Substitutions in a minibinder against a BadM/Rrf2 family regulator

The starting design is a helical minibinder of 63 residues that rests its second and third helices on the target, a BadM/Rrf2 family transcriptional regulator from Rhodobacterales. All structures and binding effects described here are computed, not measured.

Target: MHLTKFSDYALRVLMLAAAKDGERLTIEDTATVFGISQGHLKKVVLAMSRAGFLRGIKGRTGGYALALPPDEINLGAVLRITETEFSMFECVQNGGVCPIVGPCRLPAIGRKAVAAFLATFDQVTLADVALPKSAFALPDLDDGQVASGAKPKPASPLG

Starting design: MSAYERRFERVRRGLRDIADDPDNDEEDREWARRLLRNLELFPDDEGHVDAYERFLDAFDRRR

Backbone model:
């Protein structure tokens, strides 16, 4: 069992935004940090903005930043928005059919299990999992070890 | 009835109003439908009411 990519990416985006301490981030920078497609990140950032956890920044380049202090962002709340499928059993899902759904007790047990899962994250804020900005750096962020003694090149994409 | 039940119904109605209003962006309407489904699936989990009140507040501020 694992979180959806959407939820995983949402949590990563929020942690990076918290580490930037309110500074602007771009989709491009975020994609570079995590090695994730910009298309997926655009959907995640839009959703987090619509939920009030991020705010969009106007301008030609766009961008986003944290909309709330990290200690006001509950991770259980984030997951309740980003995980849109909490059915544990097919008979509870859209389109699911089961001949014993009436007397079956498994759906109620499944709902309790999901609630317990979410309750764990309800005890955790974004501040509780905050990391320093340097934790999100590329492998050579710590420029104390510059290969061949040269400065890192500015972005020269290919060639 | 209870304070919780009043909050639950307010959130349910708020999400339904977003979903049913054709003047809202389709993405907001789709999101509201999904959150409404989650809310109704776990009526005893106050965490959904808390989270979705925040979503409704953010929607109102954006508007």
């Amino acid at each position: 069992m694992h979180l959806t990519k959407f939820s995983d990416y949402a949590l990563r985006v929020l942690m990076l935004a918290a580490a930037k301490d309110g500074e602007r981030l771009t989709i491009e920078d975020t994609a570079t940090v995590f090695g994730i497609s910009q298309g997926h990140l655009k959907k995640v950032v839009l959703a987090m903005s619509r939920a009030g956890f991020l705010r969009g920044i106007k301008g030609r380049t766009g961008g986003y930043a944290l909309a709330l202090p990290p200690d006001e962002i509950n991770l259980g709340a984030v997951l309740r928005i980003t995980e849109t499928e909490f059915s544990m059993f097919e008979c509870v899902q859209n389109g699911g059919v089961c001949p014993i759904v009436g007397p079956c007790r498994l759906p109620a047990i499944g709902r309790k299990a999901v609630a317990a899962f979410l309750a764990t994250f309800d005890q955790v804020t974004l501040a509780d999992v905050a990391l320093p900005k340097s934790a999100f750096a590329l492998p050579d962020l710590d420029d104390g070890q510059v290969a061949s003694g040269a400065k890192p090149k500015p972005a020269s994409p290919l060639g | 009835m209870s304070a919780y039940e009043r909050r639950f119904e307010r959130v349910r109605r708020g999400l339904r109003d977003i979903a049913d209003d054709p003047d809202n962006d389709e993405e907001d309407r789709e999101w509201a439908r999904r959150l409404l489904r989650n809310l109704e699936l776990f009526p005893d989990d106050e965490g959904h009411v808390d989270a979705y009140e925040r979503f409704l507040d953010a929607f109102d501020r954006r508007r």

At one end of the interface, binder Asp25, Glu27 and Asp28 form salt bridges with target Arg50. In the middle, binder Trp31 and Tyr52 lie against target Ile81. At the other end, binder Phe42 meets target Phe86, Arg111 and Val114, while binder Asp45 and His48 engage target Arg80.

1. D50A replaces a helix 3 aspartate that has no lasting contact with the target. The variant is predicted to bind better and becomes the best design so far. Ala50 also stays clear of the target, though binder Arg62 gains a hydrogen bond to the backbone of target Arg50. The benefit may be indirect, perhaps through alanine's preference for helices.

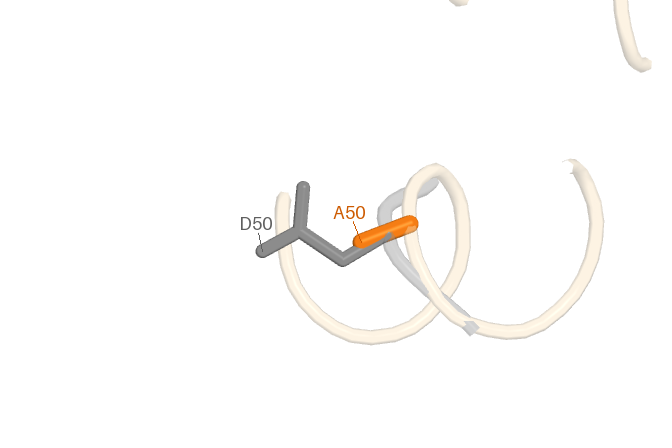
D50A, with the old side chain gray and the new one orange; target residues, blue in other close-ups, are too distant to appear. These views use one predicted model apiece and draw its polar contacts as dashes; the discussion ignores those that don't recur across predictions.

2. D45E lengthens the loop residue that pairs with target Arg80. Predicted binding is essentially unchanged, so Asp45 stays. Glutamate keeps the salt bridge, which is probably what matters, although it lies near the like charge of target Asp122 and binder His48 loses its hydrogen bond to target Arg80.

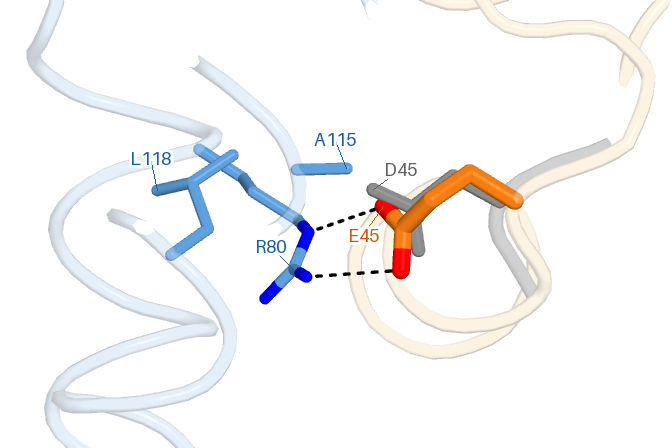
D45E with target Arg80, Ala115 and Leu118.

3. R54F replaces a helix 3 arginine resting on target Phe53. It is predicted to improve binding greatly and is carried forward. The ring covers target Gly52, Phe53 and Leu68, a nonpolar patch that likely suits it better than a charged group. Binder Trp31 also trades contact with target Phe6 for target Ala51 and gains a hydrogen bond to the backbone of target Ile81.

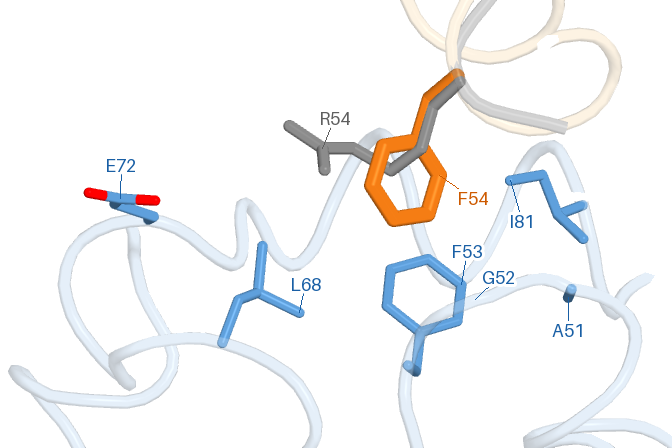
R54F with target Gly52, Phe53, Leu68 and their neighbours.

4. R34N and R37L replace helix 2 arginines that touch target Thr84 and Asn94, respectively. The pair is predicted to be harmless but no improvement, and is not kept. Both new side chains meet the same partners, suggesting that neither contact requires arginine.

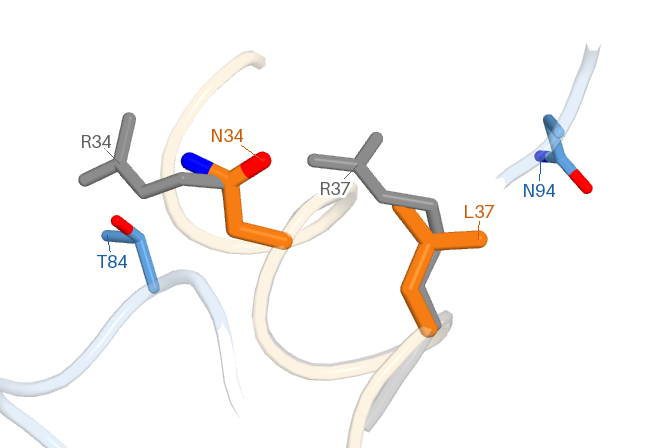
R34N and R37L with target Thr84 and Asn94.

5. H48S shortens the helix 3 residue that leans on target Arg80 and hydrogen-bonds to it. The variant is predicted to bind about as well, and His48 remains. Serine hardly reaches the arginine, while binder Leu41 picks up target Phe86. The histidine's contacts appear dispensable or easily compensated.

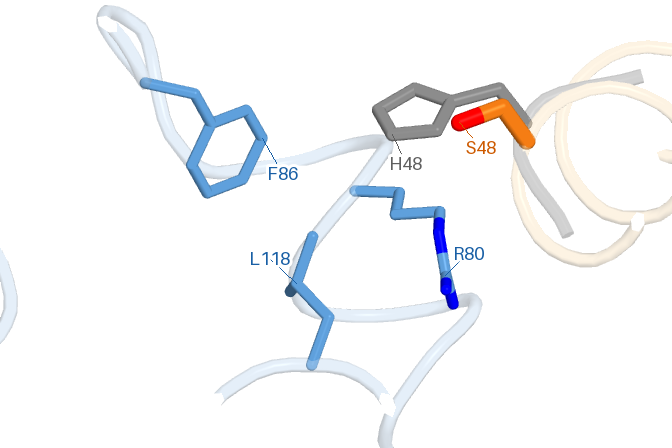
H48S with target Arg80, Phe86 and Leu118.

6. D25S and F42Y alter two loops, where binder Asp25 pairs with target Arg50 and binder Phe42 contacts target Phe86, Arg111 and Val114. Together they are expected to reduce affinity, and both are dropped. Tyrosine retains the ring's contacts and adds a hydrogen bond to the backbone of target Phe86, but serine loses the salt bridge. That loss is a plausible cause, though this variant cannot separate the two substitutions.

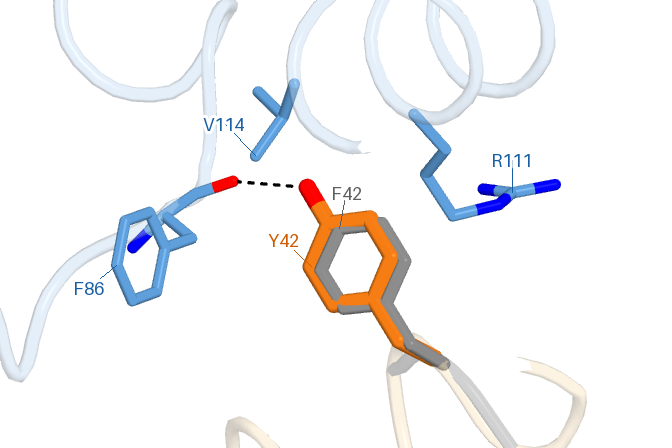
F42Y with target Phe86, Arg111 and Val114.

7. D25T changes only the loop aspartate paired with target Arg50. It is predicted to impair binding. Threonine merely grazes the arginine, and binder Arg62 loses its hydrogen bond to that residue's backbone. Both variants with a neutral residue here suggest that the negative charge matters.

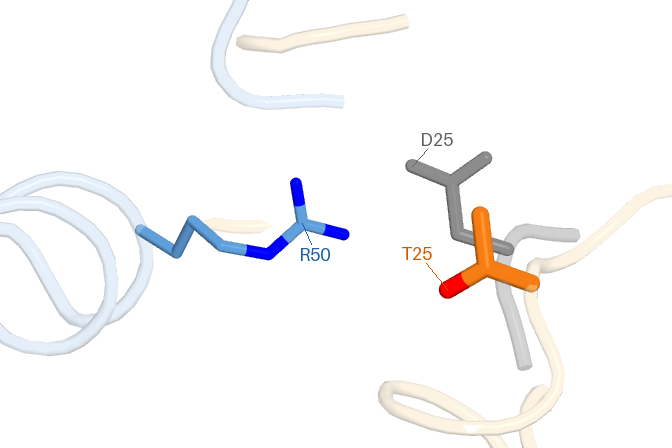
D25T beside target Arg50.

8. F54A removes the ring lying across target Gly52, Phe53 and Leu68. This variant is predicted to bind much worse. Alanine only brushes target Ala51, and binder Trp31 and Ala51 lose contact with target Ala51 and Ile81, respectively. The ring seems both to cover its own patch and to seat the central interface.

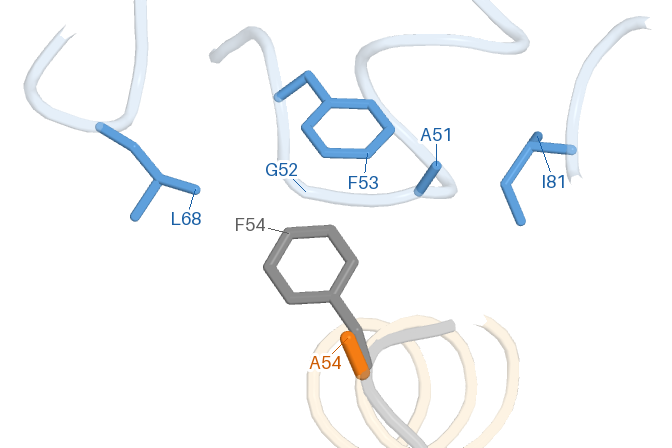
F54A with target Ala51, Gly52, Phe53, Leu68 and Ile81.

9. R37S trims the helix 2 arginine that touches target Asn94. Expected affinity is about the same, so Arg37 stays. Serine gives up that contact, while binder Asn38 gains a hydrogen bond to the backbone of target Glu83 and binder Leu41 reaches target Arg111. Position 37 again looks peripheral.

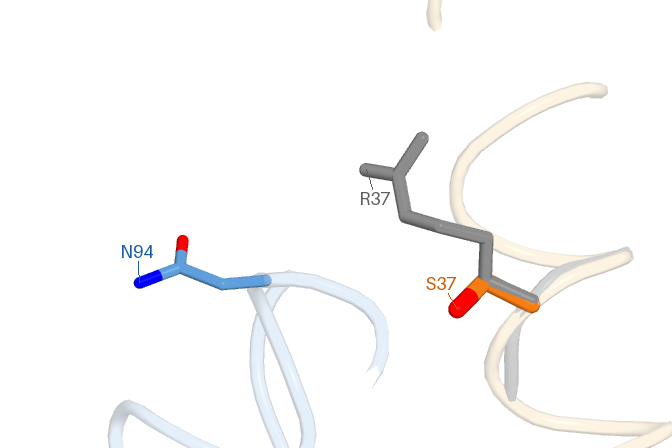
R37S beside target Asn94.

10. W31A removes the helix 2 indole that contacts target Ala47, Ala51 and Ile81 and hydrogen-bonds to the backbone of the last. The substitution is predicted to be harmful. Alanine makes no persistent contact, and binder Ala51 and Phe55 both lose target Ile81, so the tryptophan probably helps hold this hydrophobic cluster together.

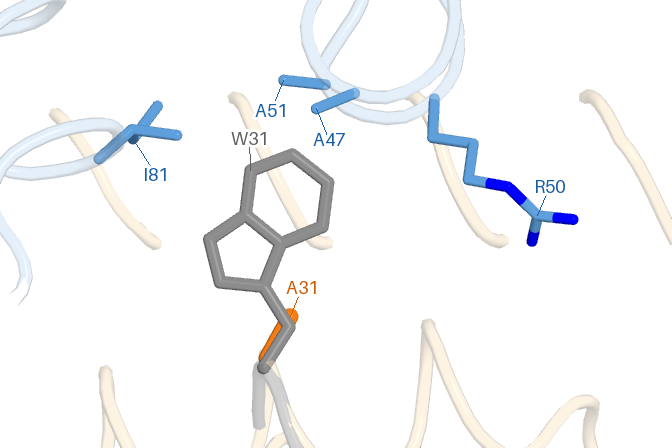
W31A with target Ala47, Arg50, Ala51 and Ile81.

11. D28P replaces an aspartate early in helix 2 that forms a salt bridge with target Arg50. It is expected to reduce affinity. Proline scarcely contacts the arginine, binder Trp31 loses target Ala51, and the hydrogen bond from binder Arg62 moves to target Ser49. The missing charge, proline's constraint on the backbone, or both could be responsible.

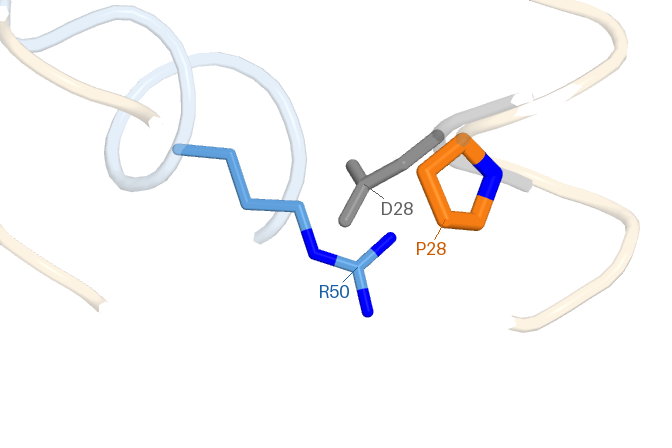
D28P beside target Arg50.

12. D45H puts histidine in place of the loop aspartate paired with target Arg80. The variant is predicted to bind worse. Histidine rests on target Ala115, the salt bridge disappears, and binder Ala51 loses target Ile81. Since glutamate is tolerated here, charge appears more important than exact length.

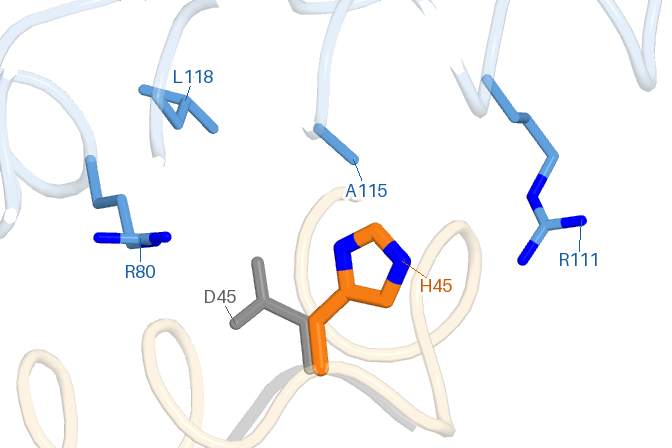
D45H with target Arg80, Arg111, Ala115 and Leu118.

13. L41M changes a leucine at the end of helix 2 that touches target Ser87. It is predicted to be neutral for binding and is not adopted. Methionine keeps that contact and extends to target Arg111, but the extra reach apparently adds little.

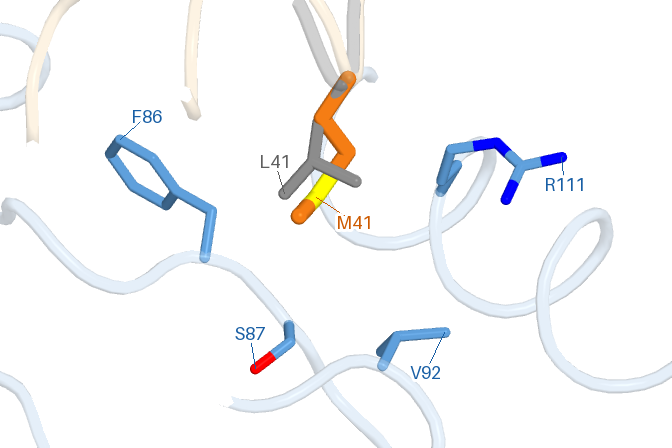
L41M with target Phe86, Ser87, Val92 and Arg111.

14. R34K and H48F replace the arginine against target Thr84 and the histidine hydrogen-bonded to target Arg80. The pair is expected to enhance affinity, and both join the best design so far. Lysine still touches target Thr84, while phenylalanine forgoes the hydrogen bond and spans target Arg80, Phe86 and Leu118. The added nonpolar packing is an attractive explanation, but neither substitution is tested alone.

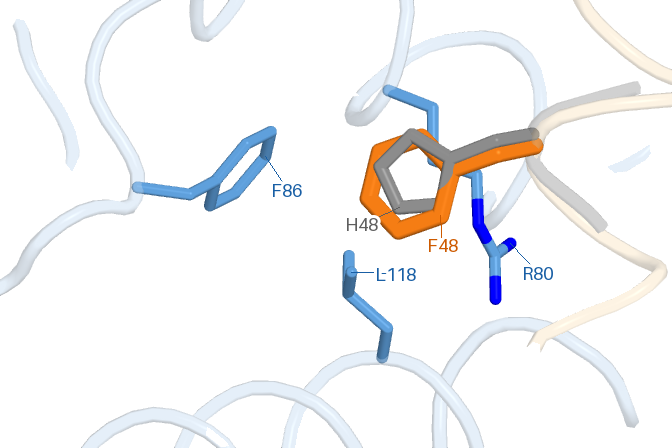
H48F with target Arg80, Phe86 and Leu118.

15. W31Y puts a different aromatic ring where the indole meets target Ala47, Ala51 and Ile81. It is predicted to impair binding severely. Tyrosine preserves the hydrogen bond to the backbone of target Ile81 but lies against target Thr84, abandoning the indole's packing. The hydrogen bond alone therefore seems insufficient. The contacts do not explain why the penalty exceeds that of alanine, which was tried in an earlier design.

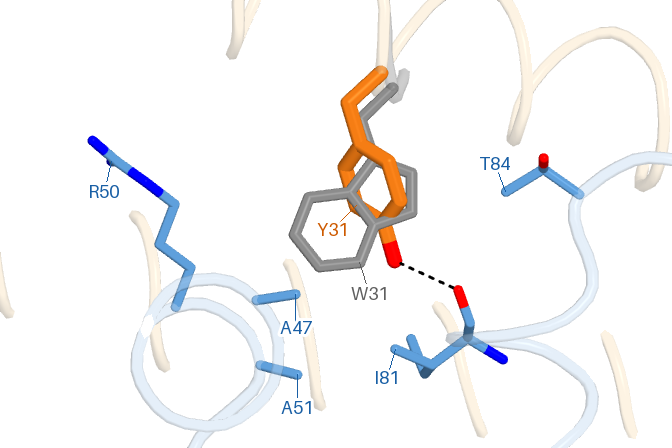
W31Y with target Ala47, Arg50, Ala51, Ile81 and Thr84.

16. Y52W enlarges the helix 3 residue that lies on target Arg80 and Ile81 and hydrogen-bonds to the arginine's backbone. The variant is predicted to bind far worse. It cannot be placed reliably on the target, so its contacts are unknown. The indole may be too bulky here, or the tyrosine hydroxyl may be needed.

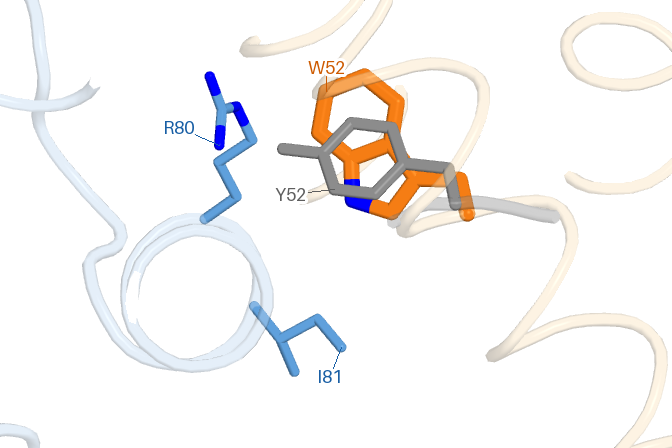
Y52W with target Arg80 and Ile81.

17. F48W and A58Y enlarge two helix 3 residues, the first touching target Arg80, Phe86 and Leu118, the second target Ala51. Together they are expected to reduce affinity sharply. Tryptophan keeps the same partners, and tyrosine spreads over target Ser49 through Gly52, hydrogen-bonding to the serine's backbone. However, binder Trp31, Asn38 and Ala51 lose target Ala51, Phe86 and Ile81, respectively. Bulk at either position may be levering the interface apart.

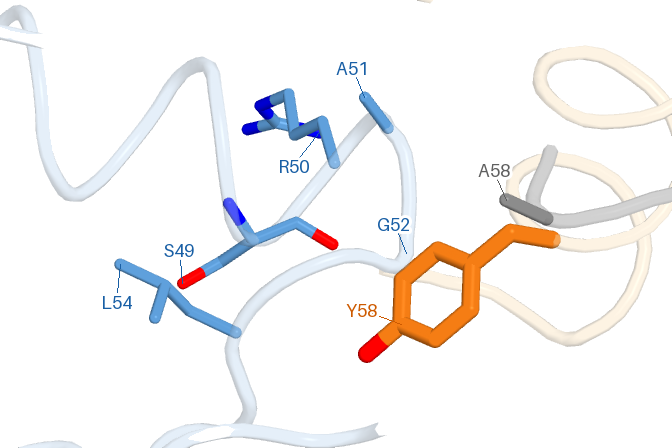
A58Y with target Ser49, Arg50, Ala51, Gly52 and Leu54.

18. F54R restores the original arginine in place of the ring on target Gly52, Phe53 and Leu68. It is predicted to be very harmful. Arginine makes only glancing contact with target Ala51, and binder Trp31 and Ala51 lose the same contacts as with F54A. A long side chain apparently cannot stand in for the nonpolar ring.

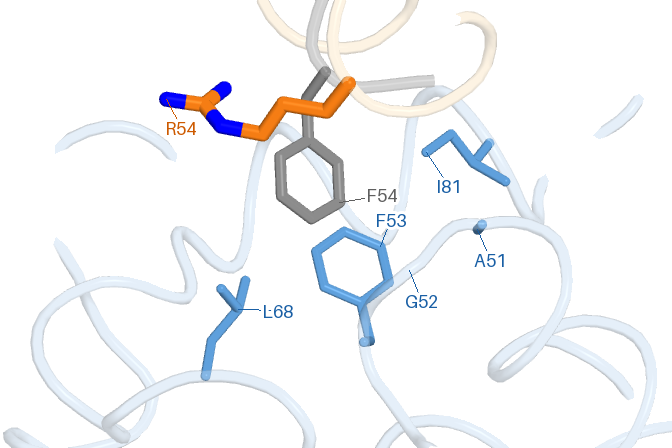
F54R with target Ala51, Gly52, Phe53, Leu68 and Ile81.

The best design overall is variant 14, which carries R34K, H48F, D50A and R54F. It is predicted to bind far better than the starting design, and its interface is modelled with confidence.

Final design: MSAYERRFERVRRGLRDIADDPDNDEEDREWARKLLRNLELFPDDEGFVAAYEFFLDAFDRRR

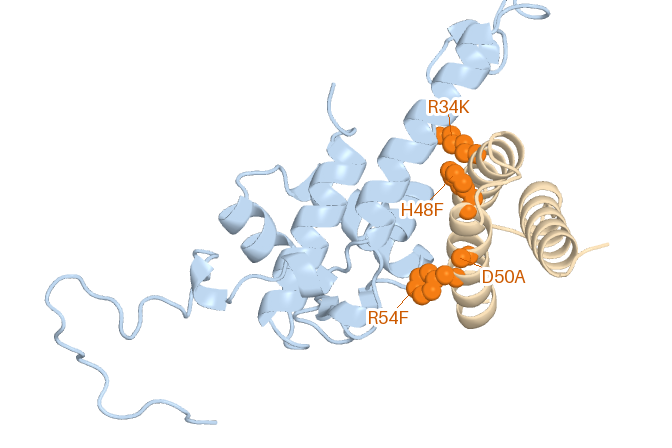
The final complex, with the target pale blue, the binder pale orange and the side chains that differ from the start as orange spheres.

For this target, the predictions favor a closely fitted aromatic centre flanked by acidic residues. The clearest preferences are binder Phe54 on target Gly52, Phe53 and Leu68; binder Trp31 on target Ala47, Ala51 and Ile81; and binder Tyr52 on target Arg80 and Ile81. Binder Phe48 extends this surface to target Phe86 and Leu118, although its predicted benefit is seen only together with binder Lys34.

On the flanks, they favor aspartate at binder positions 25 and 28, facing target Arg50, and either acid at position 45, facing target Arg80. Alanine is preferred to aspartate at binder position 50, outside the interface, while positions 34, 37 and 41 tolerate the replacements tried. The changes to avoid are removing those acids, replacing the rings at binder positions 31, 52 and 54, and adding further bulk at 48 and 58 together, where new contacts come with a loss of central packing.